The target was a Bacillus SMI1/KNR4 family protein, with this sequence: MLVEDMILNYFRKYQDEDSVIYGTLTDEEVSYIERELNVKLPDSYKWYIKQFGTGGILGIWIEGGSPGEIEESTVIETTRTFQEQGLPDGYVVIVNHGPYLMVLDTNQMKDGECPVLNWSPYEDNTIYAKDHFFEYLLCEIIEGIDSFAE

The starting binder was this nanobody, numbered sequentially along its chain: EVQLVESGGGLVQPGGSLRLSCAASGRIPRRGLMGWYRQAPGKGRELVAGIITSGDITGYADSVKGRFTISRDNAKNTLYLQMNSLRPEDTAVYYCAFQREVRAVLTAESFDYWGQGTLVTVSS

Predicted starting complex, target first:
């Protein structure tokens, strides 16, 4: 709740600076994404994509849903692309950095949340990043703000 | 080592205002979250307002949004909580706290430094 308010206030403050926000998703659109990927998404990530669809601000780009064109959602397209390259079932790609991806490991769901991992199709080494999507997002927000202010 | 000292608590009538201050000795982390917790009698601590020092991004619990404003003064190394339109249910001991490292789960255990508290009583 308070973290959600911080994220909303971050986007309000910086939305005119290097931002692309695609709009809100309905509950039905979120459920479509879960069915297409055959996963249960963490509550924090579902909240995020309901607010912003897919998009980014200050160098943060989160794969998500495409409002009105939900079948072409970036989280679905990207996750399926990397499944063909060995992405384990239950991993959902939320950021594509090129050499590596940030993924939700929905196989480790606890209390409606799951960890964020660093995964690469080129390495045999999956690296833990954060226990919670909001922790990952807050850290990225801080890094984005610090880089922008330079 | 950081030490936090709250001040500004007191007795106020419903609808009134108070401004809490939290003076910090030492260096506040540049990338930490600072916040105000409250603890009402017989209840656990509740985070009511937070600020991320990078960009001064604020957040509020629903119970206080629109009534409370968190801010800070870097020159004075001080965190503030402006409390307006106070209600009897705002009666609590108020604590300032902050993290050395940003944590997504904002439980009391995620905060490394705490003040001793200042009592706010809202009563007619």
């Amino acid at each position: 709740m308070l973290v959600e308010d911080m994220i909303l206030n971050y986007f309000r403050k910086y939305q005119d600076e290097d931002s692309v926000i695609y709009g809100t998703l309905t509950d039905e659109e979120v459920s479509y994404i879960e069915r297409e990927l055959n996963v249960k998404l963490p509550d924090s990530y579902k909240w995020y994509i309901k607010q912003f669809g897919t998009g980014g601000i200050l160098g943060i780009w989160i794969e998500g849903g495409s409002p009105g064109e939900i079948e072409e959602s970036t989280v679905i397209e990207t996750t399926r692309t990397f499944q063909e390259q060995g992405l384990p079932d239950g991993y959902v790609v939320i950021v594509n950095h090129g050499p590596y991806l940030m993924v939700l490991d929905t196989n480790q769901m606890k209390d409606g949340e799951c960890p964020v991992l660093n995964w690469s199709p080129y390495e045999d080494n999956t690296i833990y990043a954060k226990d919670h999507f909001f922790e990952y997002l807050l850290c990225e927000i801080i890094e984005g703000i610090d880089s922008f202010a330079e | 080592e950081v030490q936090l000292v709250e001040s500004g608590g007191g007795l106020v009538q419903p609808g009134g205002s108070l401004r809490l201050s939290c003076a910090a000795s030492g260096r506040i982390p540049r990338r930490g979250l600072m916040g105000w917790y409250r603890q009402a009698p017989g209840k656990g601590r509740e985070l009511v307002a937070g600020i991320i020092t990078s960009g001064d991004i604020t957040g509020y619990a629903d119970s206080v949004k629109g009534r409370f404003t968190i801010s800070r003064d870097n020159a004075k190394n001080t965190l503030y909580l402006q409390m307006n339109s106070l209600r009897p249910e705002d009666t609590a001991v108020y604590y300032c706290a902050f993290q050395r490292e940003v944590r997504a789960v904002l439980t009391a255990e995620s905060f490394d430094y705490w003040g001793q508290g200042t009592l706010v009583t809202v009563s007619s």

Every structure and binding outcome here was predicted by computer, and none came from an assay.

## V102I/R103T

The predicted binding outcome for V102I/R103T, with the starting nanobody as our baseline, was a wash. In CDR3, isoleucine kept valine's contact with target I142 and also reached C139, while binder position 103 only grazed the target with either side chain. The extra contact brought no clear benefit, and neither change was kept.

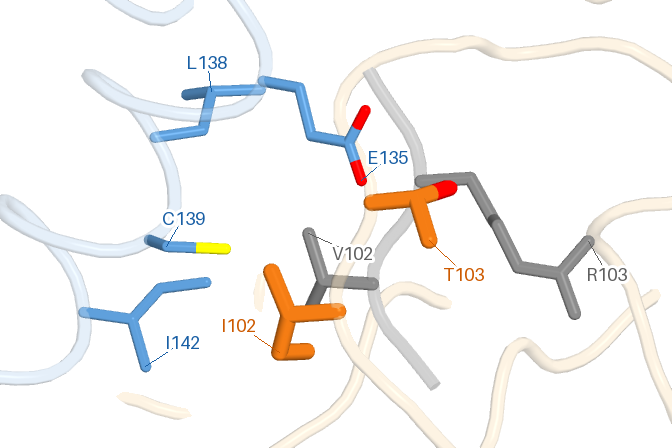
V102I/R103T near target E135, L138, C139 and I142, with old side chains in gray, new ones in orange and target residues in blue. These views use one predicted model apiece and draw its polar contacts as dashes; some don't hold up in repeat predictions, and the text doesn't count them.

## S54A/A108P

For the S54A/A108P variant, the predicted strength of binding grew, and it became the baseline. In CDR2, S54 had hydrogen-bonded to target D146, whereas alanine rested against the nonpolar target I142. Binder R30 took over R31's salt bridge to D146, and binder R31 and V102 eased off I142. Position 108 in CDR3 made no lasting contact, though proline may have stiffened the loop. Either change could have been responsible.

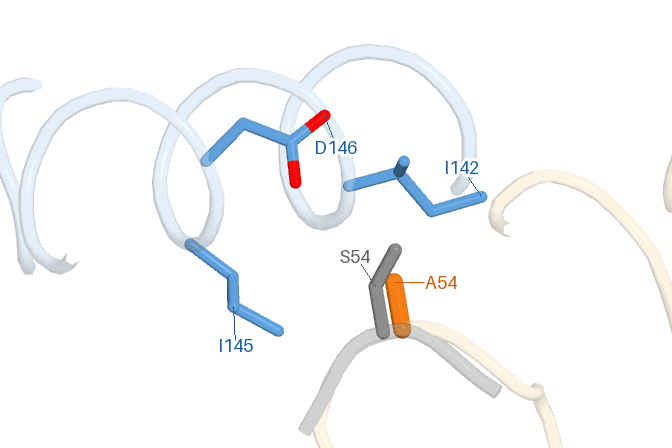
S54A beside target I142, I145 and D146.

## R31V/I57F/L106Y

Here's the takeaway for R31V/I57F/L106Y: predicted binding deteriorated sharply. Binder R31 had formed a salt bridge with target E143, I57 had nestled against target M6, Y10 and I145, and L106 had covered target V3. The variant could not be placed reliably, so its contacts were unknown. Perhaps the aromatic rings were too bulky for sites that had held aliphatic side chains.

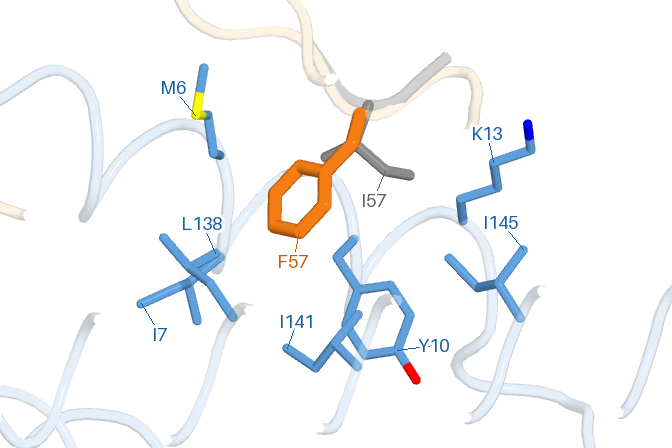
I57F among target M6, Y10, K13, I145 and their neighbors.

## R31S/M34L/T53I

With R31S/M34L/T53I, the modelled complex seemed more tightly bound, and all three changes joined the baseline. In CDR1, serine gave up the salt bridge to target E143 and only brushed I142. Binder positions 34 and 53 had no stable target contact before or after.

But CDR2 adjusted. Its I52 and the backbone of A54 engaged target Y10, and its I57 met target N9, while contacts from I52, I57 and framework Y60 to target I142, I145 and D5, respectively, lapsed. The benefit may have come from this reseating.

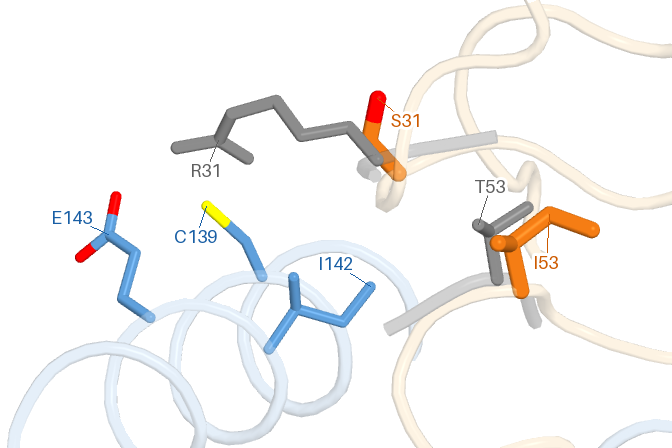
R31S and T53I, shown with target C139, I142 and E143.

## I52Y/T58H

When I52Y/T58H was applied to the binder, predicted binding went down steeply. In CDR2, I52 had lain against target M6 and Y10, and T58 had made a backbone hydrogen bond to target N9. No trustworthy arrangement emerged for the variant, though crowding by the larger tyrosine was a plausible cause.

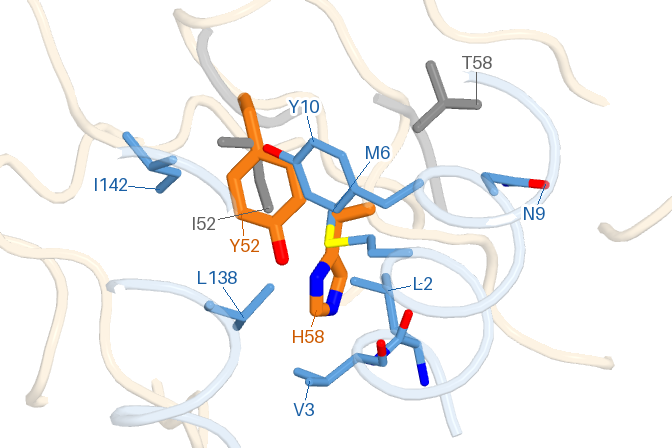
I52Y/T58H laid onto the earlier design's pose, near target M6, N9, Y10 and surrounding residues.

## V102Y/L106A

Introducing V102Y/L106A into the binder lowered its predicted affinity for the target. In CDR3, V102 had skimmed target E135 and L138; tyrosine pressed against both and reached target V3. Alanine, however, lost L106's hold on V3, and binder I52 left target Y10. New polar links to target D5 and K130 appeared, but perhaps could not replace the leucine's hydrophobic contact.

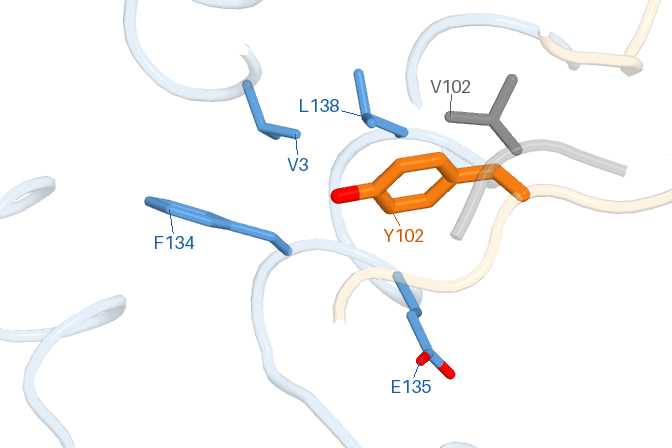
V102Y with target V3, F134, E135 and L138.

## G50Y/G59M

Against the baseline, the computed binding outcome for G50Y/G59M was a heavy loss. Both CDR2 glycines had sat lightly over the target helix carrying L2 and M6. Tyrosine now met target M6 and methionine met D5, but binder L33 and I57 lost M6, and framework K65 lost its salt bridge to D5. The added bulk probably displaced better contacts.

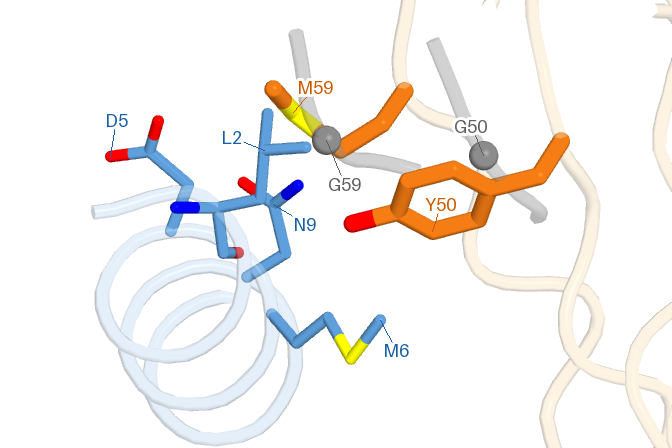
G50Y/G59M beside target L2, D5, M6 and N9.

## G59Q/R103S

For G59Q/R103S, the expected strength of binding shrank. Where glycine had hardly touched, glutamine hydrogen-bonded to target D5 and leaned on M6. Yet the binder's framework lost L47's contact with target L2 and K65's bridge to D5, while serine removed R103's salt bridge to target E135. The cost could have come from either change.

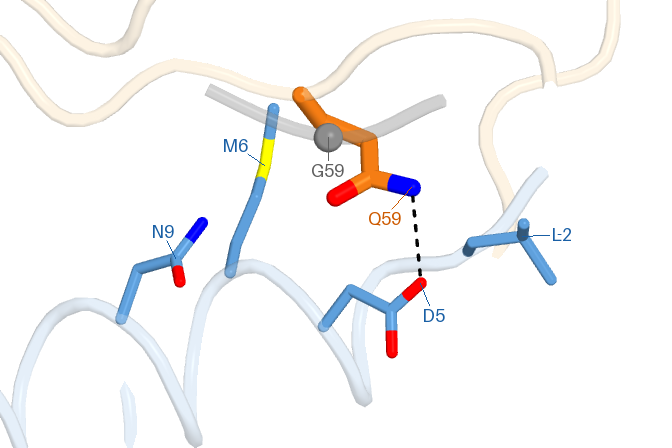
G59Q with target L2, D5, M6 and N9.

## I57L/G59L

The takeaway for I57L/G59L was that modelled binding deteriorated badly. Leucine at 57 kept target M6, N9 and Y10 but lost K13, and leucine at 59 settled onto M6. Meanwhile binder L33, L47 and T58 lost their links to target M6, L2 and N9, respectively. Despite new CDR3 contacts, the leucines seemed to spoil the fit along this helix.

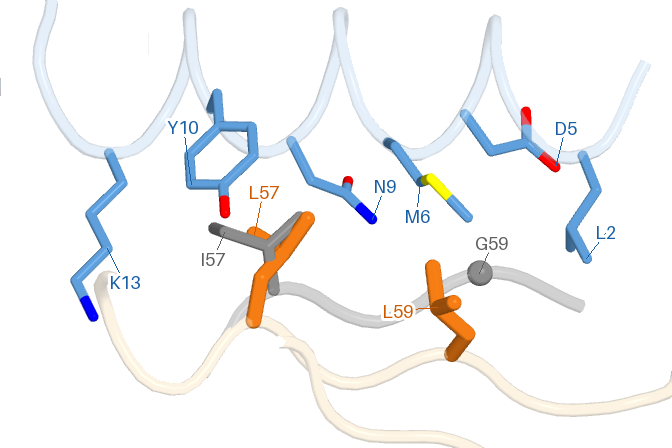
I57L/G59L alongside target L2, D5, M6, N9, Y10 and K13.

## I51L/G59N

With I51L/G59N, the predicted complex seemed just as tightly bound, so the baseline stood. Binder position 51 lost a faint touch on target M6, while asparagine lay against target M1 and M6. Binder L47 moved from target L2 to M1, and K65's salt bridge vanished as one formed between binder E101 and target K130. Position 59 could therefore accept a side chain, possibly because these exchanges balanced.

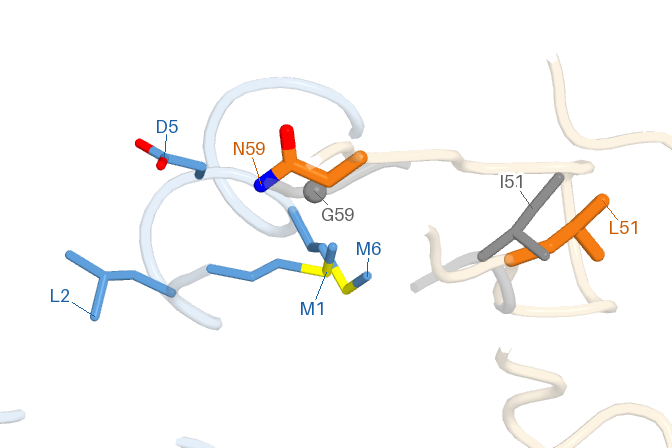
I51L/G59N near target M1, L2, D5 and M6.

## D56N/Q99M

When D56N/Q99M was applied, computed binding stayed flat. Neither position 56 in CDR2 nor 99 in CDR3 engaged the target consistently, before or after, and the pair was set aside.

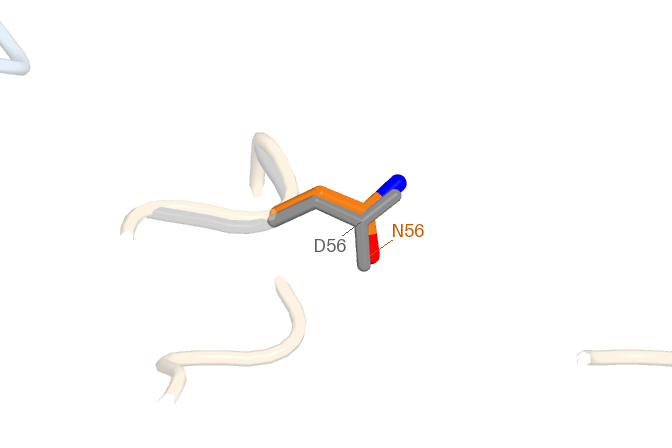
D56N, with no target residue close enough to draw.

## G50R/G55A

Introducing G50R/G55A greatly lowered the binder's predicted affinity. G50 had sat close to target L2 and M6, and G55 had made a backbone hydrogen bond to target K13. With no dependable model of the variant, we could only infer a cause: arginine may have been too large and charged for that nonpolar spot, or alanine may have strained a turn that needed glycine.

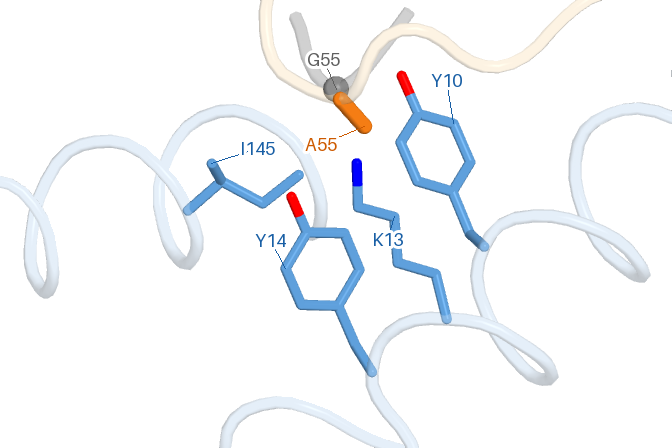
G55A with target Y10, K13, Y14 and I145.

## L33V/T58L

The predicted binding outcome for L33V/T58L was a draw with the baseline, which stayed in place. The shorter valine in CDR1 kept only a light touch on target M6, and binder I52 shifted from target Y10 to I142. Leucine at 58 preserved the hydrogen bond to target N9, as made sense for a bond formed through the backbone.

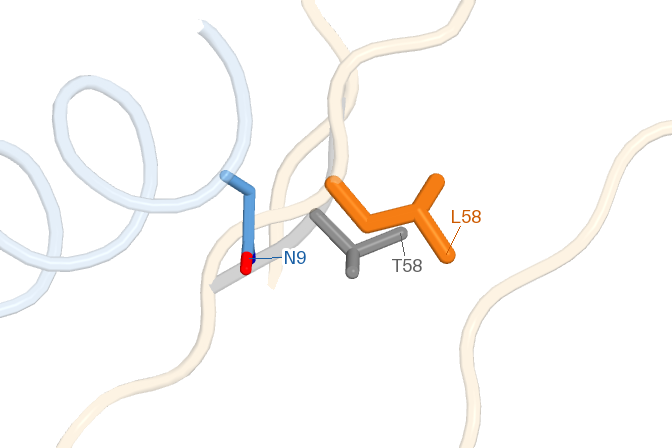
T58L beside target N9.

## L33Q/G50N

For the L33Q/G50N variant, modelled binding strength shrank drastically. Glutamine lost L33's contact with target M6, and asparagine only grazed target M1 and M6. The whole binder shifted, separating its L47, I57 and K65 from target L2, M6 and D5, respectively. Polar amides were probably poor partners for this greasy patch.

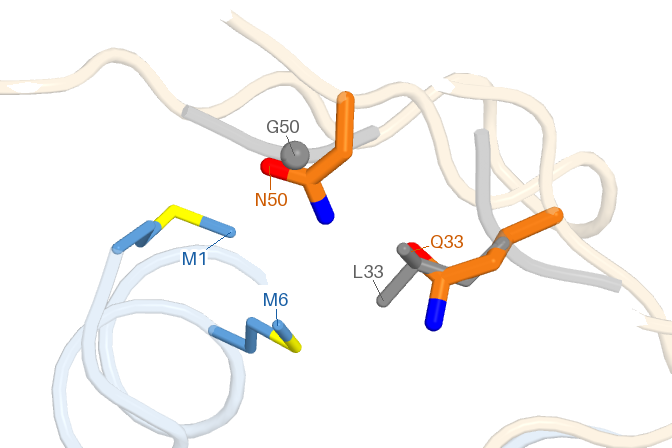
L33Q/G50N near target M1 and M6.

## S31A/G50S

Here's the takeaway for S31A/G50S: predicted binding deteriorated. Binder position 31 still brushed target I142, while serine at 50 brushed M6 but no longer L2, and binder E101 gained a salt bridge to target K130. These contacts did not readily explain the loss, though a hydroxyl beside the target's methionine may have been unwelcome.

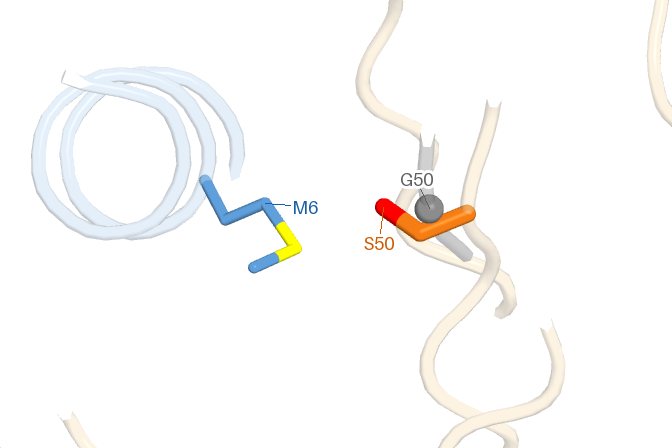
G50S beside target M6.

## I51M/I57V

With I51M/I57V, the computed complex seemed about as tightly bound, and neither change was adopted. Methionine, like isoleucine, only skimmed target M6. Valine at 57 lost target K13 but held M6, N9 and Y10, suggesting that a smaller beta-branched side chain could do the essential work.

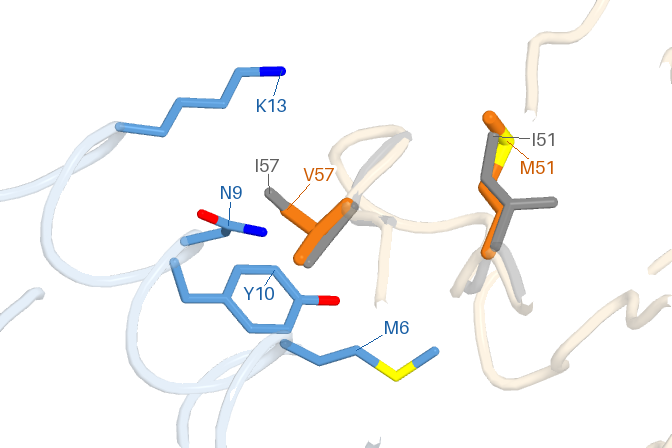
I51M/I57V with target M6, N9, Y10 and K13.

## D56N/R100E

When D56N/R100E was applied, predicted binding went up, and the variant became the baseline. Neither position held a persistent target contact before or after, so contacts did not explain the gain. D56N had made no clear difference alongside Q99M, which hinted at R100E in CDR3, perhaps through loop shape or charge, but no variant isolated it.

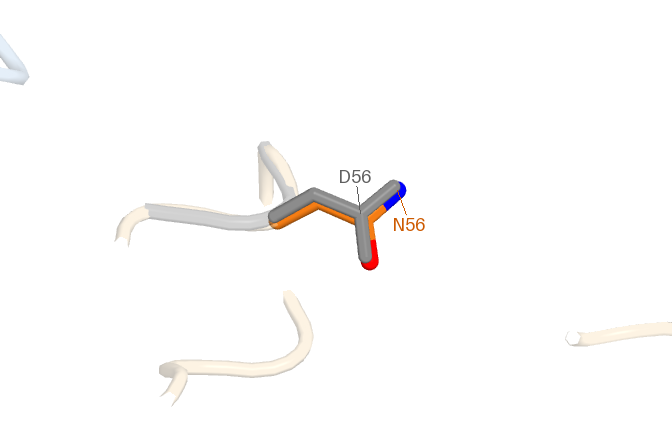
D56N, with no target residue within drawing range.

## G50A/E101L

Introducing G50A/E101L kept the binder's predicted affinity about level, and the baseline was retained. Alanine lightly touched target L2 and M6 as glycine had, and binder position 101 remained at the fringe of target K130. Binder A104 gained target F134 while L33 lost M6. A methyl group at 50 appeared tolerable, at least in this pairing.

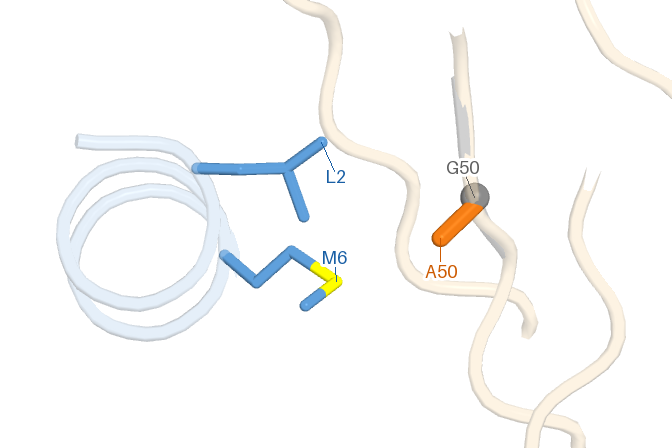
G50A beside target L2 and M6.

## The design and its lessons

The best design carried R31S/M34L/T53I/S54A/D56N/R100E/A108P and was predicted to bind far better than the starting nanobody. Its sequence was: EVQLVESGGGLVQPGGSLRLSCAASGRIPRSGLLGWYRQAPGKGRELVAGIIIAGNITGYADSVKGRFTISRDNAKNTLYLQMNSLRPEDTAVYYCAFQEEVRAVLTPESFDYWGQGTLVTVSS

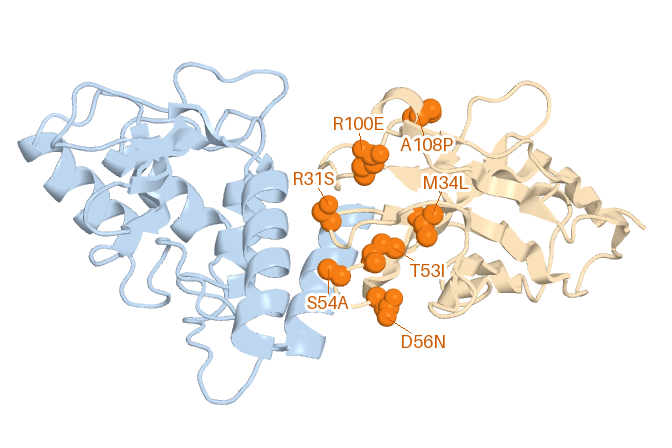
The whole final complex, with the target in pale blue, the binder in pale orange and side chains that differ from the start as orange spheres.

So what did this target want? The predictions favored aliphatic side chains along its first helix: binder L33, I52 and I57 around target M6, the latter two also meeting Y10, with binder L47 on target L2 and L106 on V3. Valine was tolerated at 33 and 57. Backbone hydrogen bonds from binder A54, G55 and T58 reached target Y10, K13 and N9, respectively.

Nearby, the predictions favored a small A54 against target I142, and placed binder R103 and A104 against target E135. Positive charges at binder R30 and K65 paired with target D146 and D5. The gains came with changes at or beyond the edges of the interface, leaving its central residues intact.

The predictions also favored keeping position 50 as small as glycine or alanine, and 59 as glycine or perhaps asparagine. They argued against longer side chains at those two sites, aromatic rings at 52 or 57, a polar residue at 33, and replacing G55 or L106. Each of those warnings came from combined changes, but together they suggested a snug, largely nonpolar fit around target M6, with little room to spare.